The target is the propanediol utilization protein PduU from Enterobacteriaceae.

Target sequence: MKPCGDRWWRDNGKTTDNGSHDSGIRAGKQVTLAHLIANPGKDLFKKLGLQDAVSAIGILTITPSEASIIACDIATKSGAVEIGFLDRFTGAVVLTGDVSAVEYALKQVTRTLGEMMQFTTCSITRT

Starting minibinder: QILMIIELITASFTKEQLEDAVINIEGAVADLKRQPQSDEGIRKGYIFHKELLRRLREAVANA

Folding the sequences together gives this model.
Amino acid sequence: MKPCGDRWWRDNGKTTDNGSHDSGIRAGKQVTLAHLIANPGKDLFKKLGLQDAVSAIGILTITPSEASIIACDIATKSGAVEIGFLDRFTGAVVLTGDVSAVEYALKQVTRTLGEMMQFTTCSITRT
Amino acid sequence: QILMIIELITASFTKEQLEDAVINIEGAVADLKRQPQSDEGIRKGYIFHKELLRRLREAVANA
């Protein structure tokens, strides 16, 4: 019996020995949450210690935790967003900027991690 | 830290978004638990996502 299943082996980066395999799932390489907060309230900014009010906040949680650094690099190179918070030990990232800039940055992070680094990703939610 | 992220999530997510997050984070916790906990990035991710899951479930109950 060959170890390949027809549907997920093809999408799994197709190497027998990619260094991050396992049990047939891309466990440990995930964007577990991606969310856009449009027009957040002033109290939320103050609680987070963020400077001037901005139009949007983006939230990412990523595992393994050190991949959050890569996500920040992608996000800041994608446009005019700032890193409001980065915790490389937990994998949490908070982005700030205009709504369109934050939304684009979230899309670029999830796309790049998913397509270039084979992360399992999630839908970007918004409120 | 985790309190900051929890506040962002609970203040901004709809009940439906919280419920969907619970499902996704449950899957993430299960995946992380199967990985070697001697790997610090895995172990830190597991600890964080377990606590996130607990807080998300509380948020669903309160929504």
């Amino acid at each position: 019996m060959k170890p390949c299943g027809d549907r997920w082996w093809r999408d799994n980066g197709k190497t027998t020995d990619n260094g991050s395999h396992d049990s047939g799932i891309r466990a440990g390489k995930q964007v577990t949450l991606a969310h856009l907060i449009a027009n957040p309230g002033k109290d939320l900014f103050k609680k987070l210690g963020l400077q001037d009010a901005v139009s949007a906040i983006g939230i990412l949680t990523i595992t393994p935790s050190e991949a959050s650094i890569i996500a920040c690099d992608i996000a800041t190179k994608s446009g005019a967003v700032e890193i409001g918070f980065l915790d490389r030990f937990t994998g949490a990232v908070v982005l700030t900027g205009d709504v369109s800039a934050v939304e684009y940055a979230l899309k670029q992070v999830t796309r790049t991690l998913g397509e270039m680094m084979q992360f399992t990703t999630c839908s970007i939610t918004r409120t | 830290q985790i309190l900051m992220i929890i506040e962002l999530i609970t203040a901004s997510f709809t009940k439906e978004q919280l419920e969907d997050a619970v499902i996704n984070i449950e899957g993430a916790v299960a995946d992380l638990k199967r990985q070697p906990q001697s790997d610090e990035g895995i172990r830190k991710g597991y600890i964080f996502h377990k606590e996130l899951l607990r807080r998300l479930r509380e948020a669903v109950a309160n929504a």

All structures and shifts in binding described here are computed, not measured.

## Variant 1

Binder E7 grazes target K47, and binder A28 rests on target T32. Is E7->I + A28->I a poorer binder than the starting design?

Yes, it is predicted to be far poorer. I7 reaches target L48, and I28 stays on T32. A branched side chain may crowd the space alanine occupied, though either change could be responsible.

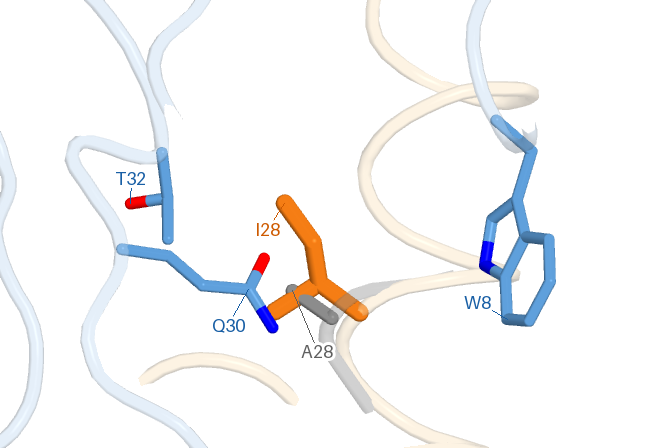
A28->I beside target W8, Q30 and T32, with the old side chain gray, the new one orange and target residues blue. Dashes in these pictures mark polar contacts in a single prediction; the description keeps to bonds found in a majority of the models.

## Variant 2

Binder Q17 lies against target T125 and hydrogen-bonds to the R126 backbone. Does Q17->M compromise binding relative to the current lead, still the starting design?

No, predicted binding roughly matches, so the lead stays. The binder shifts, and M17 meets target T125 and T127. Added packing may offset the lost hydrogen bonding.

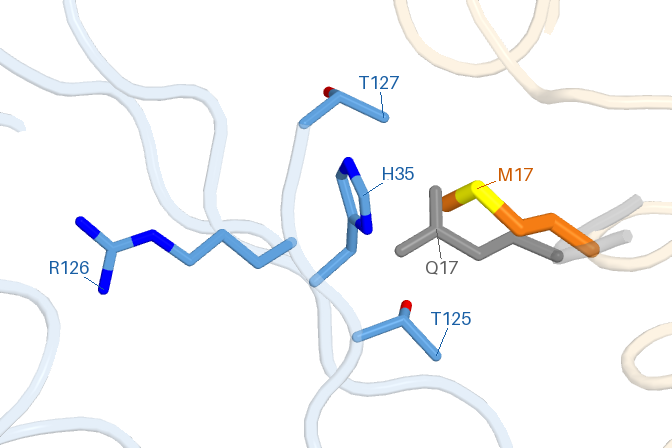
Q17->M with target H35, T125, R126 and T127.

## Variant 3

Binder I25, in helix 2, sits against target T32. If your budget covers only variants that improve binding, does I25->R qualify?

It doesn't; predicted binding drops sharply. The modelled placement is too uncertain to read contacts from, but a long, charged arginine plausibly fits badly where isoleucine was packed.

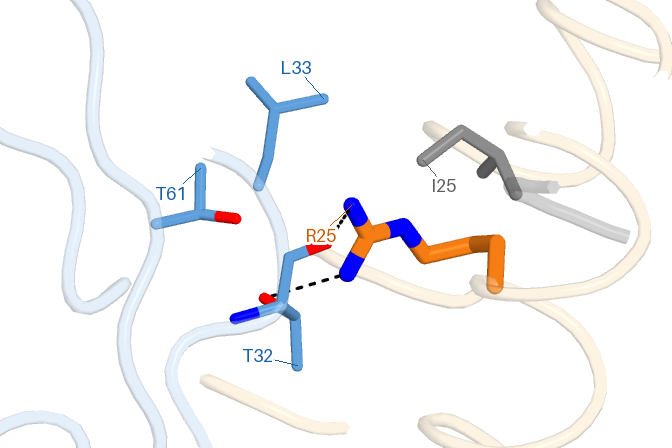
I25->R with target T32, L33 and T61.

## Variant 4

Binder N24 and H49 both hydrogen-bond to target T32, and H49 also touches T63. Does N24->Q + H49->Y damage the interface?

Yes, binding is expected to suffer. Q24 only packs against T32, while Y49 keeps its bond and adds one to the target I62 backbone. The binder moves, losing links to target Q30 and T63, perhaps to accommodate the larger ring.

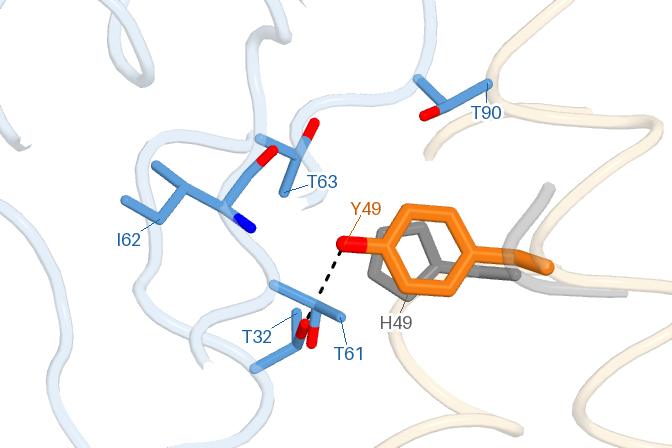
H49->Y with target T32, T61, I62, T63 and T90.

## Variant 5

Binder Q1 brushes target F85 and D87, while L8, in helix 1, nestles among target L44, L48, I57, I59 and V94. Does Q1->E + L8->K make the binder stickier?

No, it is predicted to be much less sticky. The binder shifts, E1 finds no steady partner, and K8 only skims L44. The cost of burying a charge in this hydrophobic patch is a likely contributor.

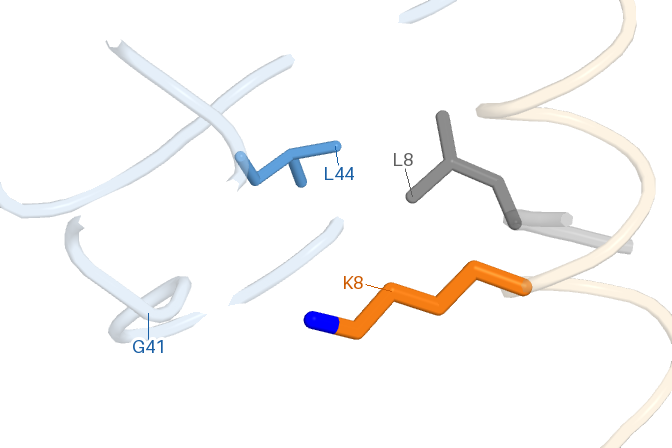
L8->K near target G41 and L44, with the old binder laid onto the new pose.

## Variant 6

Binder L8 still fills that hydrophobic patch in the current lead. Would L8->S hurt how the binder sticks?

Yes, it is predicted to hurt. S8 hardly reaches target L44 and K47, and helix 1 rearranges its contacts. Since serine is uncharged, losing leucine's nonpolar bulk appears costly in itself.

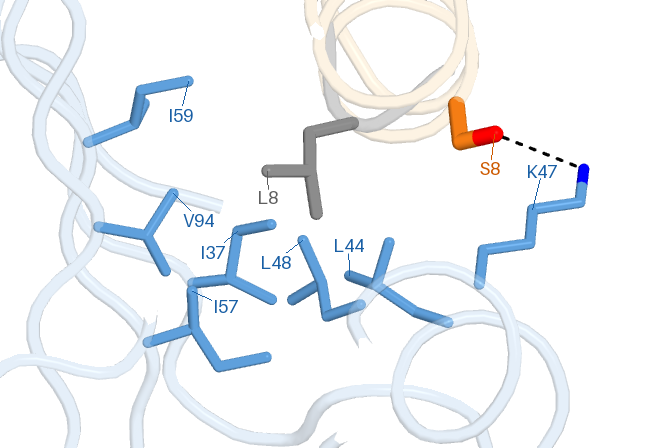
L8->S with target I37, L44, K47, L48, I57, I59 and V94.

## Variant 7

Binder F13, in a loop, covers target L33 and H35, and binder F48, in helix 3, covers target T61 and T90. Is F13->Y + F48->Q a poorer binder than the current lead?

Yes, the prediction is poorer binding. Y13 hydrogen-bonds to target T125 but leaves L33, and Q48 bonds to the T90 backbone but leaves T61. Both swap nonpolar packing for a polar bond, apparently a poor trade overall.

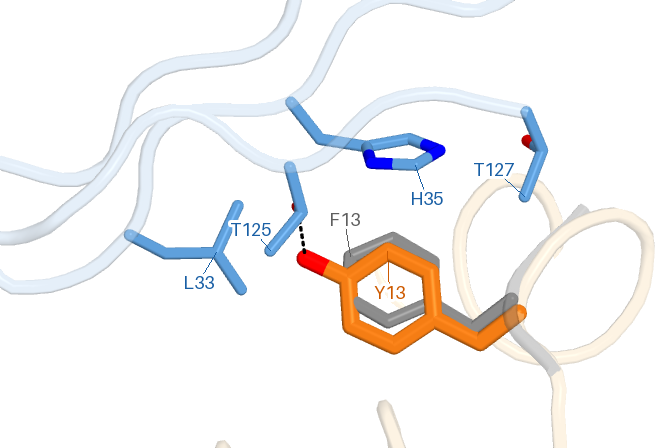
F13->Y with target L33, H35, T125 and T127.

## Variant 8

Binder A11, in helix 1, has no lasting contact with the target. Does A11->E compromise binding?

No, computed binding is about level, and the lead is unchanged. E11 leans on target L44 and forms a salt bridge with K47. Such bridges often yield little when water can already satisfy both charges, which may apply here.

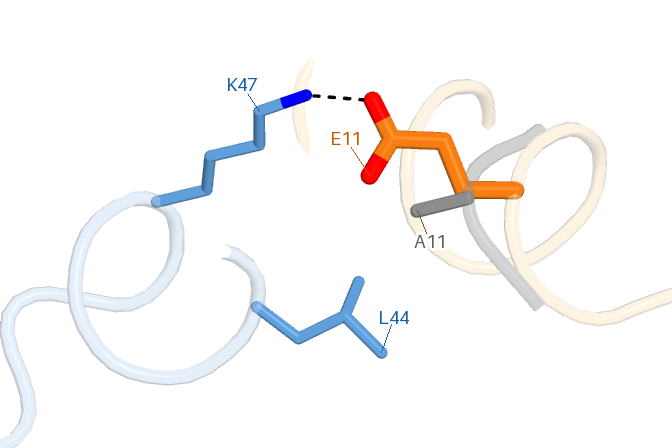
A11->E with target L44 and K47.

## Variant 9

Binder I5, in helix 1, touches target A92, and binder K44, in helix 3, lies on target F89. Does I5->V + K44->G earn a place on a budget reserved for improvements?

It does; predicted binding rises greatly, and this becomes the current lead. V5 meets target F85 as well as A92, G44 only grazes F89 and T90, and binder I2, M4 and I9 gain contacts. Smaller side chains may let the helices settle closer, though neither change can be credited alone.

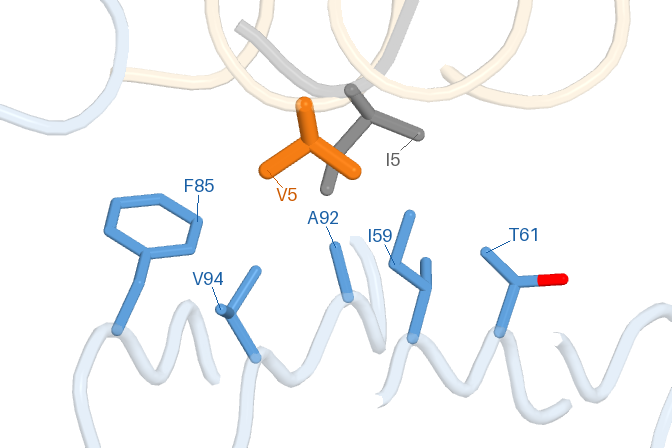
I5->V with target I59, T61, F85, A92 and V94.

## Variant 10

The ring of binder F13 rests on target L33 and H35. Does F13->M damage the interface?

No, it is expected to benefit binding, and M13 is carried forward. It keeps both partners, while binder V5 gains contact with target V94. Flexible methionine probably fits this surface more easily than a rigid ring.

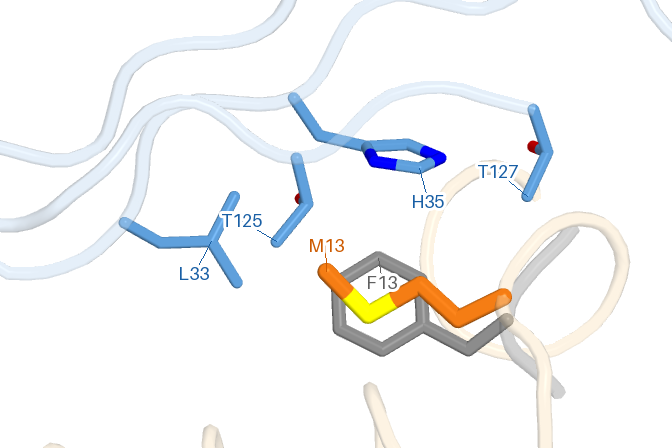
F13->M with target L33, H35, T125 and T127.

## Variant 11

Binder I2 contacts target F85 and T90, and binder A11 now brushes target L44. Does I2->A + A11->E make the binder stickier?

Yes, it is modelled as stickier, and both changes join the lead. A2 keeps T90, E11 pairs with target K47, and binder M4 picks up F85. A11->E alone made little difference earlier, which hints at a benefit from trimming position 2, but that was on another background.

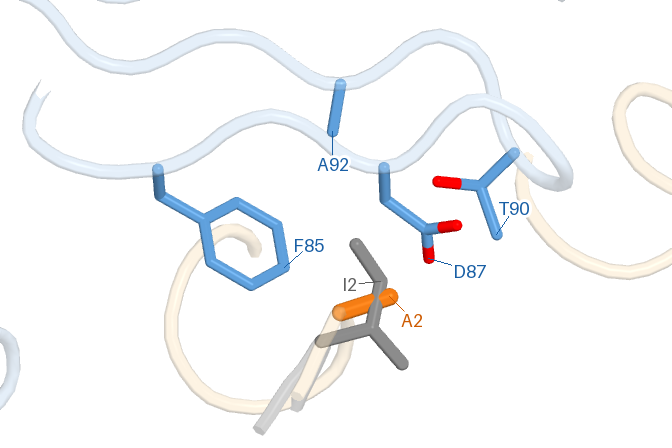
I2->A with target F85, D87, T90 and A92.

## Variant 12

Binder N24 hydrogen-bonds to the target T32 backbone, and binder G45 skims target F89 and T90. Would N24->T + G45->S hurt binding?

No real effect is predicted, so neither is kept. T24 loses the bond, while S45 bonds to target T63 and the S65 backbone. The loss and gain may cancel, or both may matter little.

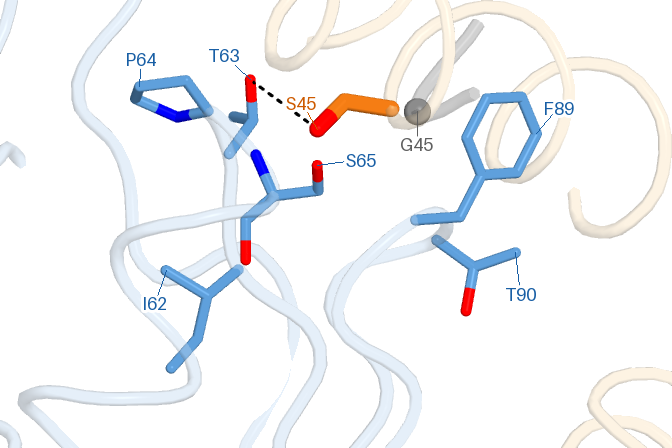
G45->S with target I62, T63, P64, S65, F89 and T90.

## Variant 13

Binder F48 spans target T61, T90 and A92. Is the F48->Q variant a poorer binder than the current lead?

Yes, it is computed to be poorer. Q48 retains only T90, and binder M13 slips off target L33. With this change isolated, the likely lesson is that a polar amide cannot replace the ring's broad nonpolar face.

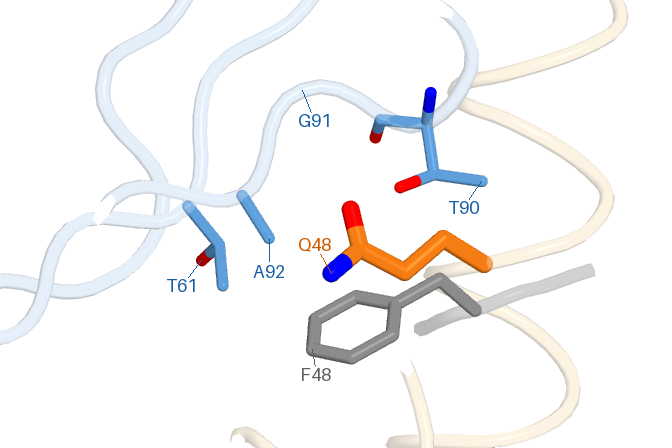
F48->Q with target T61, T90, G91 and A92.

## Variant 14

Binder Q1 lightly touches target F85, and binder E11 forms the salt bridge with target K47. Does Q1->S + E11->L compromise binding?

No, it is predicted to match the lead, which stays. S1 remains marginal, and L11 exchanges the bridge for packing against target L44. The charge pair therefore seems replaceable.

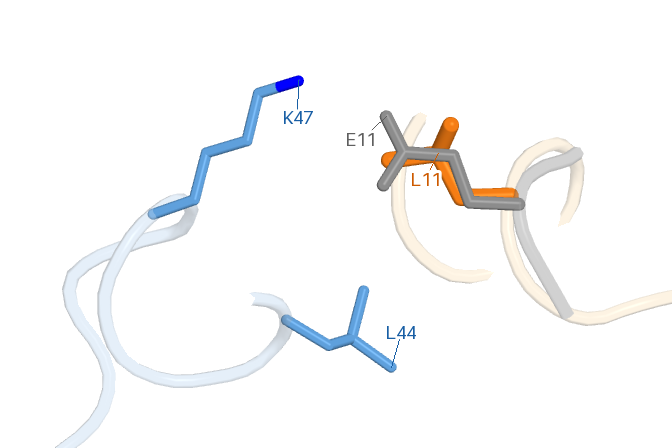
E11->L with target L44 and K47.

## Variant 15

Binder A28, in helix 2, sits on target T32. With funds only for improvements, does A28->N qualify?

It doesn't; predicted binding is flat. N28 keeps T32 and hydrogen-bonds to target Q30, while binder Q17 loses target T125. The new bond may merely repay the cost of shedding water.

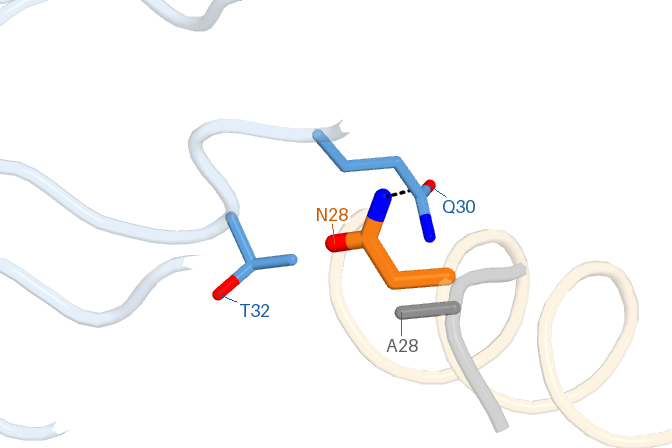
A28->N with target Q30 and T32.

## Variant 16

Binder Q1 grazes target F85, and binder Q35, in a loop, rests on target A27. Does Q1->Y + Q35->M damage the interface?

Yes, binding is expected to suffer badly. Y1 settles against F85, and M35 touches target A27 and G28. These added contacts do not explain the drop.

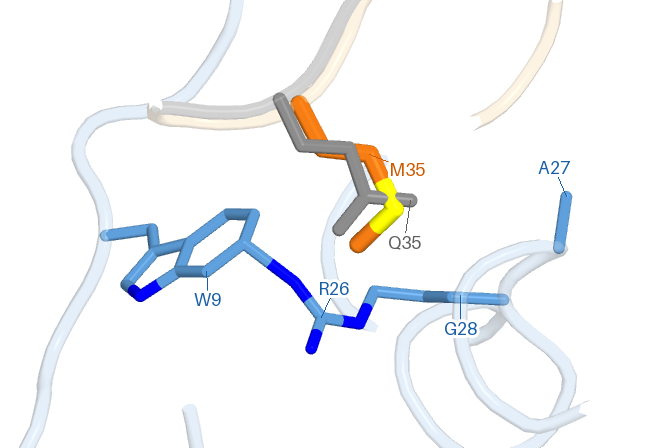
Q35->M with target W9, R26, A27 and G28.

## Variant 17

Binder V5 fits against target F85 and A92, and binder I9 against target L33 and I59. Does V5->W + I9->T make the binder stickier?

No, far less sticky in the prediction. W5 makes only glancing contact with target F85 and V94, T9 keeps its partners, and binder A2, E7 and L8 lose contacts. Tryptophan may be too large to fit under helix 1, and threonine's polarity could add to the cost.

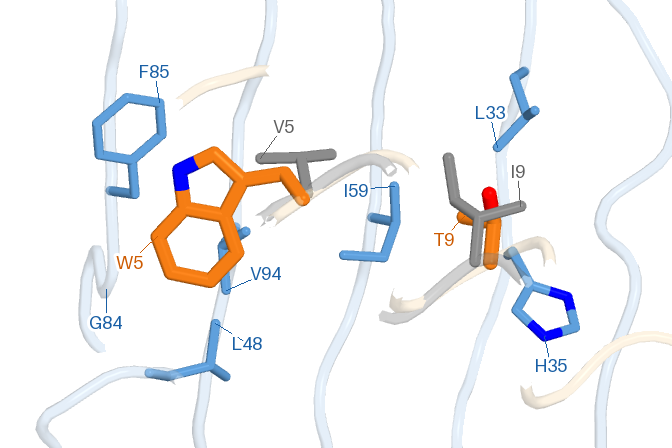
V5->W + I9->T with target L33, H35, L48, I59, F85 and V94.

## Variant 18

Binder S12 touches target I37 and hydrogen-bonds to H35 and, through its own backbone, T127. Binder E40 just reaches target F89. Would S12->L + E40->I hurt how the binder sticks?

Yes, it is predicted to hurt. L12 adds target L44 but gives up the H35 bond, I40 lies on F89, and binder E7 and L8 lose their packing with target K47. Position 12 may prefer a small polar residue, although the pair leaves this open.

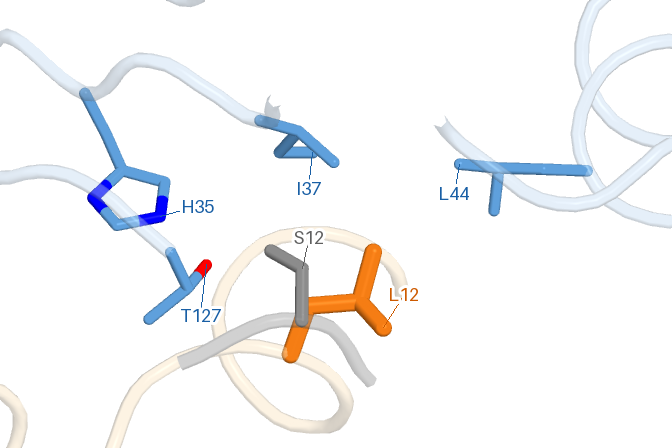
S12->L with target H35, I37, L44 and T127.

## Variant 19

Binder M13 lies across target L33 and H35. Is the M13->W variant a poorer binder than the current lead?

Yes, it is predicted to be much poorer. W13 keeps both partners and even hydrogen-bonds to H35, but binder M4 loses target K47, L48 and F85. The bulky ring may lever the far end of helix 1 away.

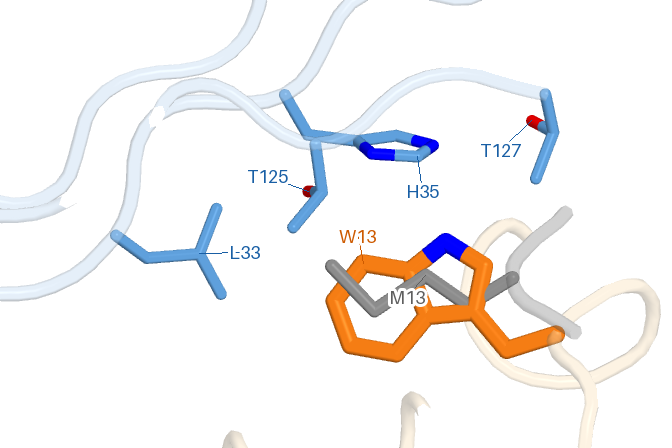
M13->W with target L33, H35, T125 and T127.

## What the predictions favor

The best design overall is variant 11, carrying I2->A + I5->V + A11->E + F13->M + K44->G. It is predicted to bind far better than the start, with a confidently modelled interface.

Final sequence: QALMVIELITESMTKEQLEDAVINIEGAVADLKRQPQSDEGIRGGYIFHKELLRRLREAVANA

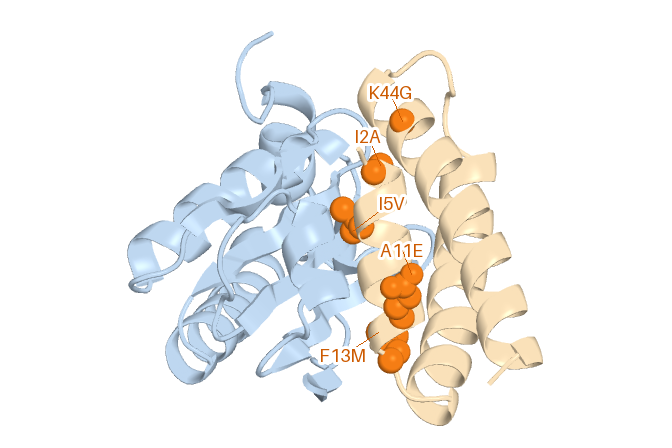
The final complex, with the target pale blue, the binder pale orange and the side chains that differ from the start as orange spheres.

The predictions favor well-fitted hydrophobic packing against PduU. On the binder, that means leucine at 8 for the patch around target L44, L48, I59 and V94, phenylalanine at 48 over target T61, T90 and A92, and isoleucine at 25 against target T32. At binder position 13, facing target L33 and H35, methionine is preferred to phenylalanine and strongly preferred to tryptophan.

Evidence from paired changes also favors small residues at binder positions 2, 5 and 44, and keeping binder S12 and H49, which hydrogen-bond to target H35 and T32 respectively. Binder positions 11 and 17 appear to accept either polar or nonpolar side chains.

Avoid polar replacements at binder positions 8 and 48 and arginine at 25, and be wary of large rings at 5 and 13. Extra hydrogen bonds or salt bridges alone bring little predicted gain here, so preserve the nonpolar fit first.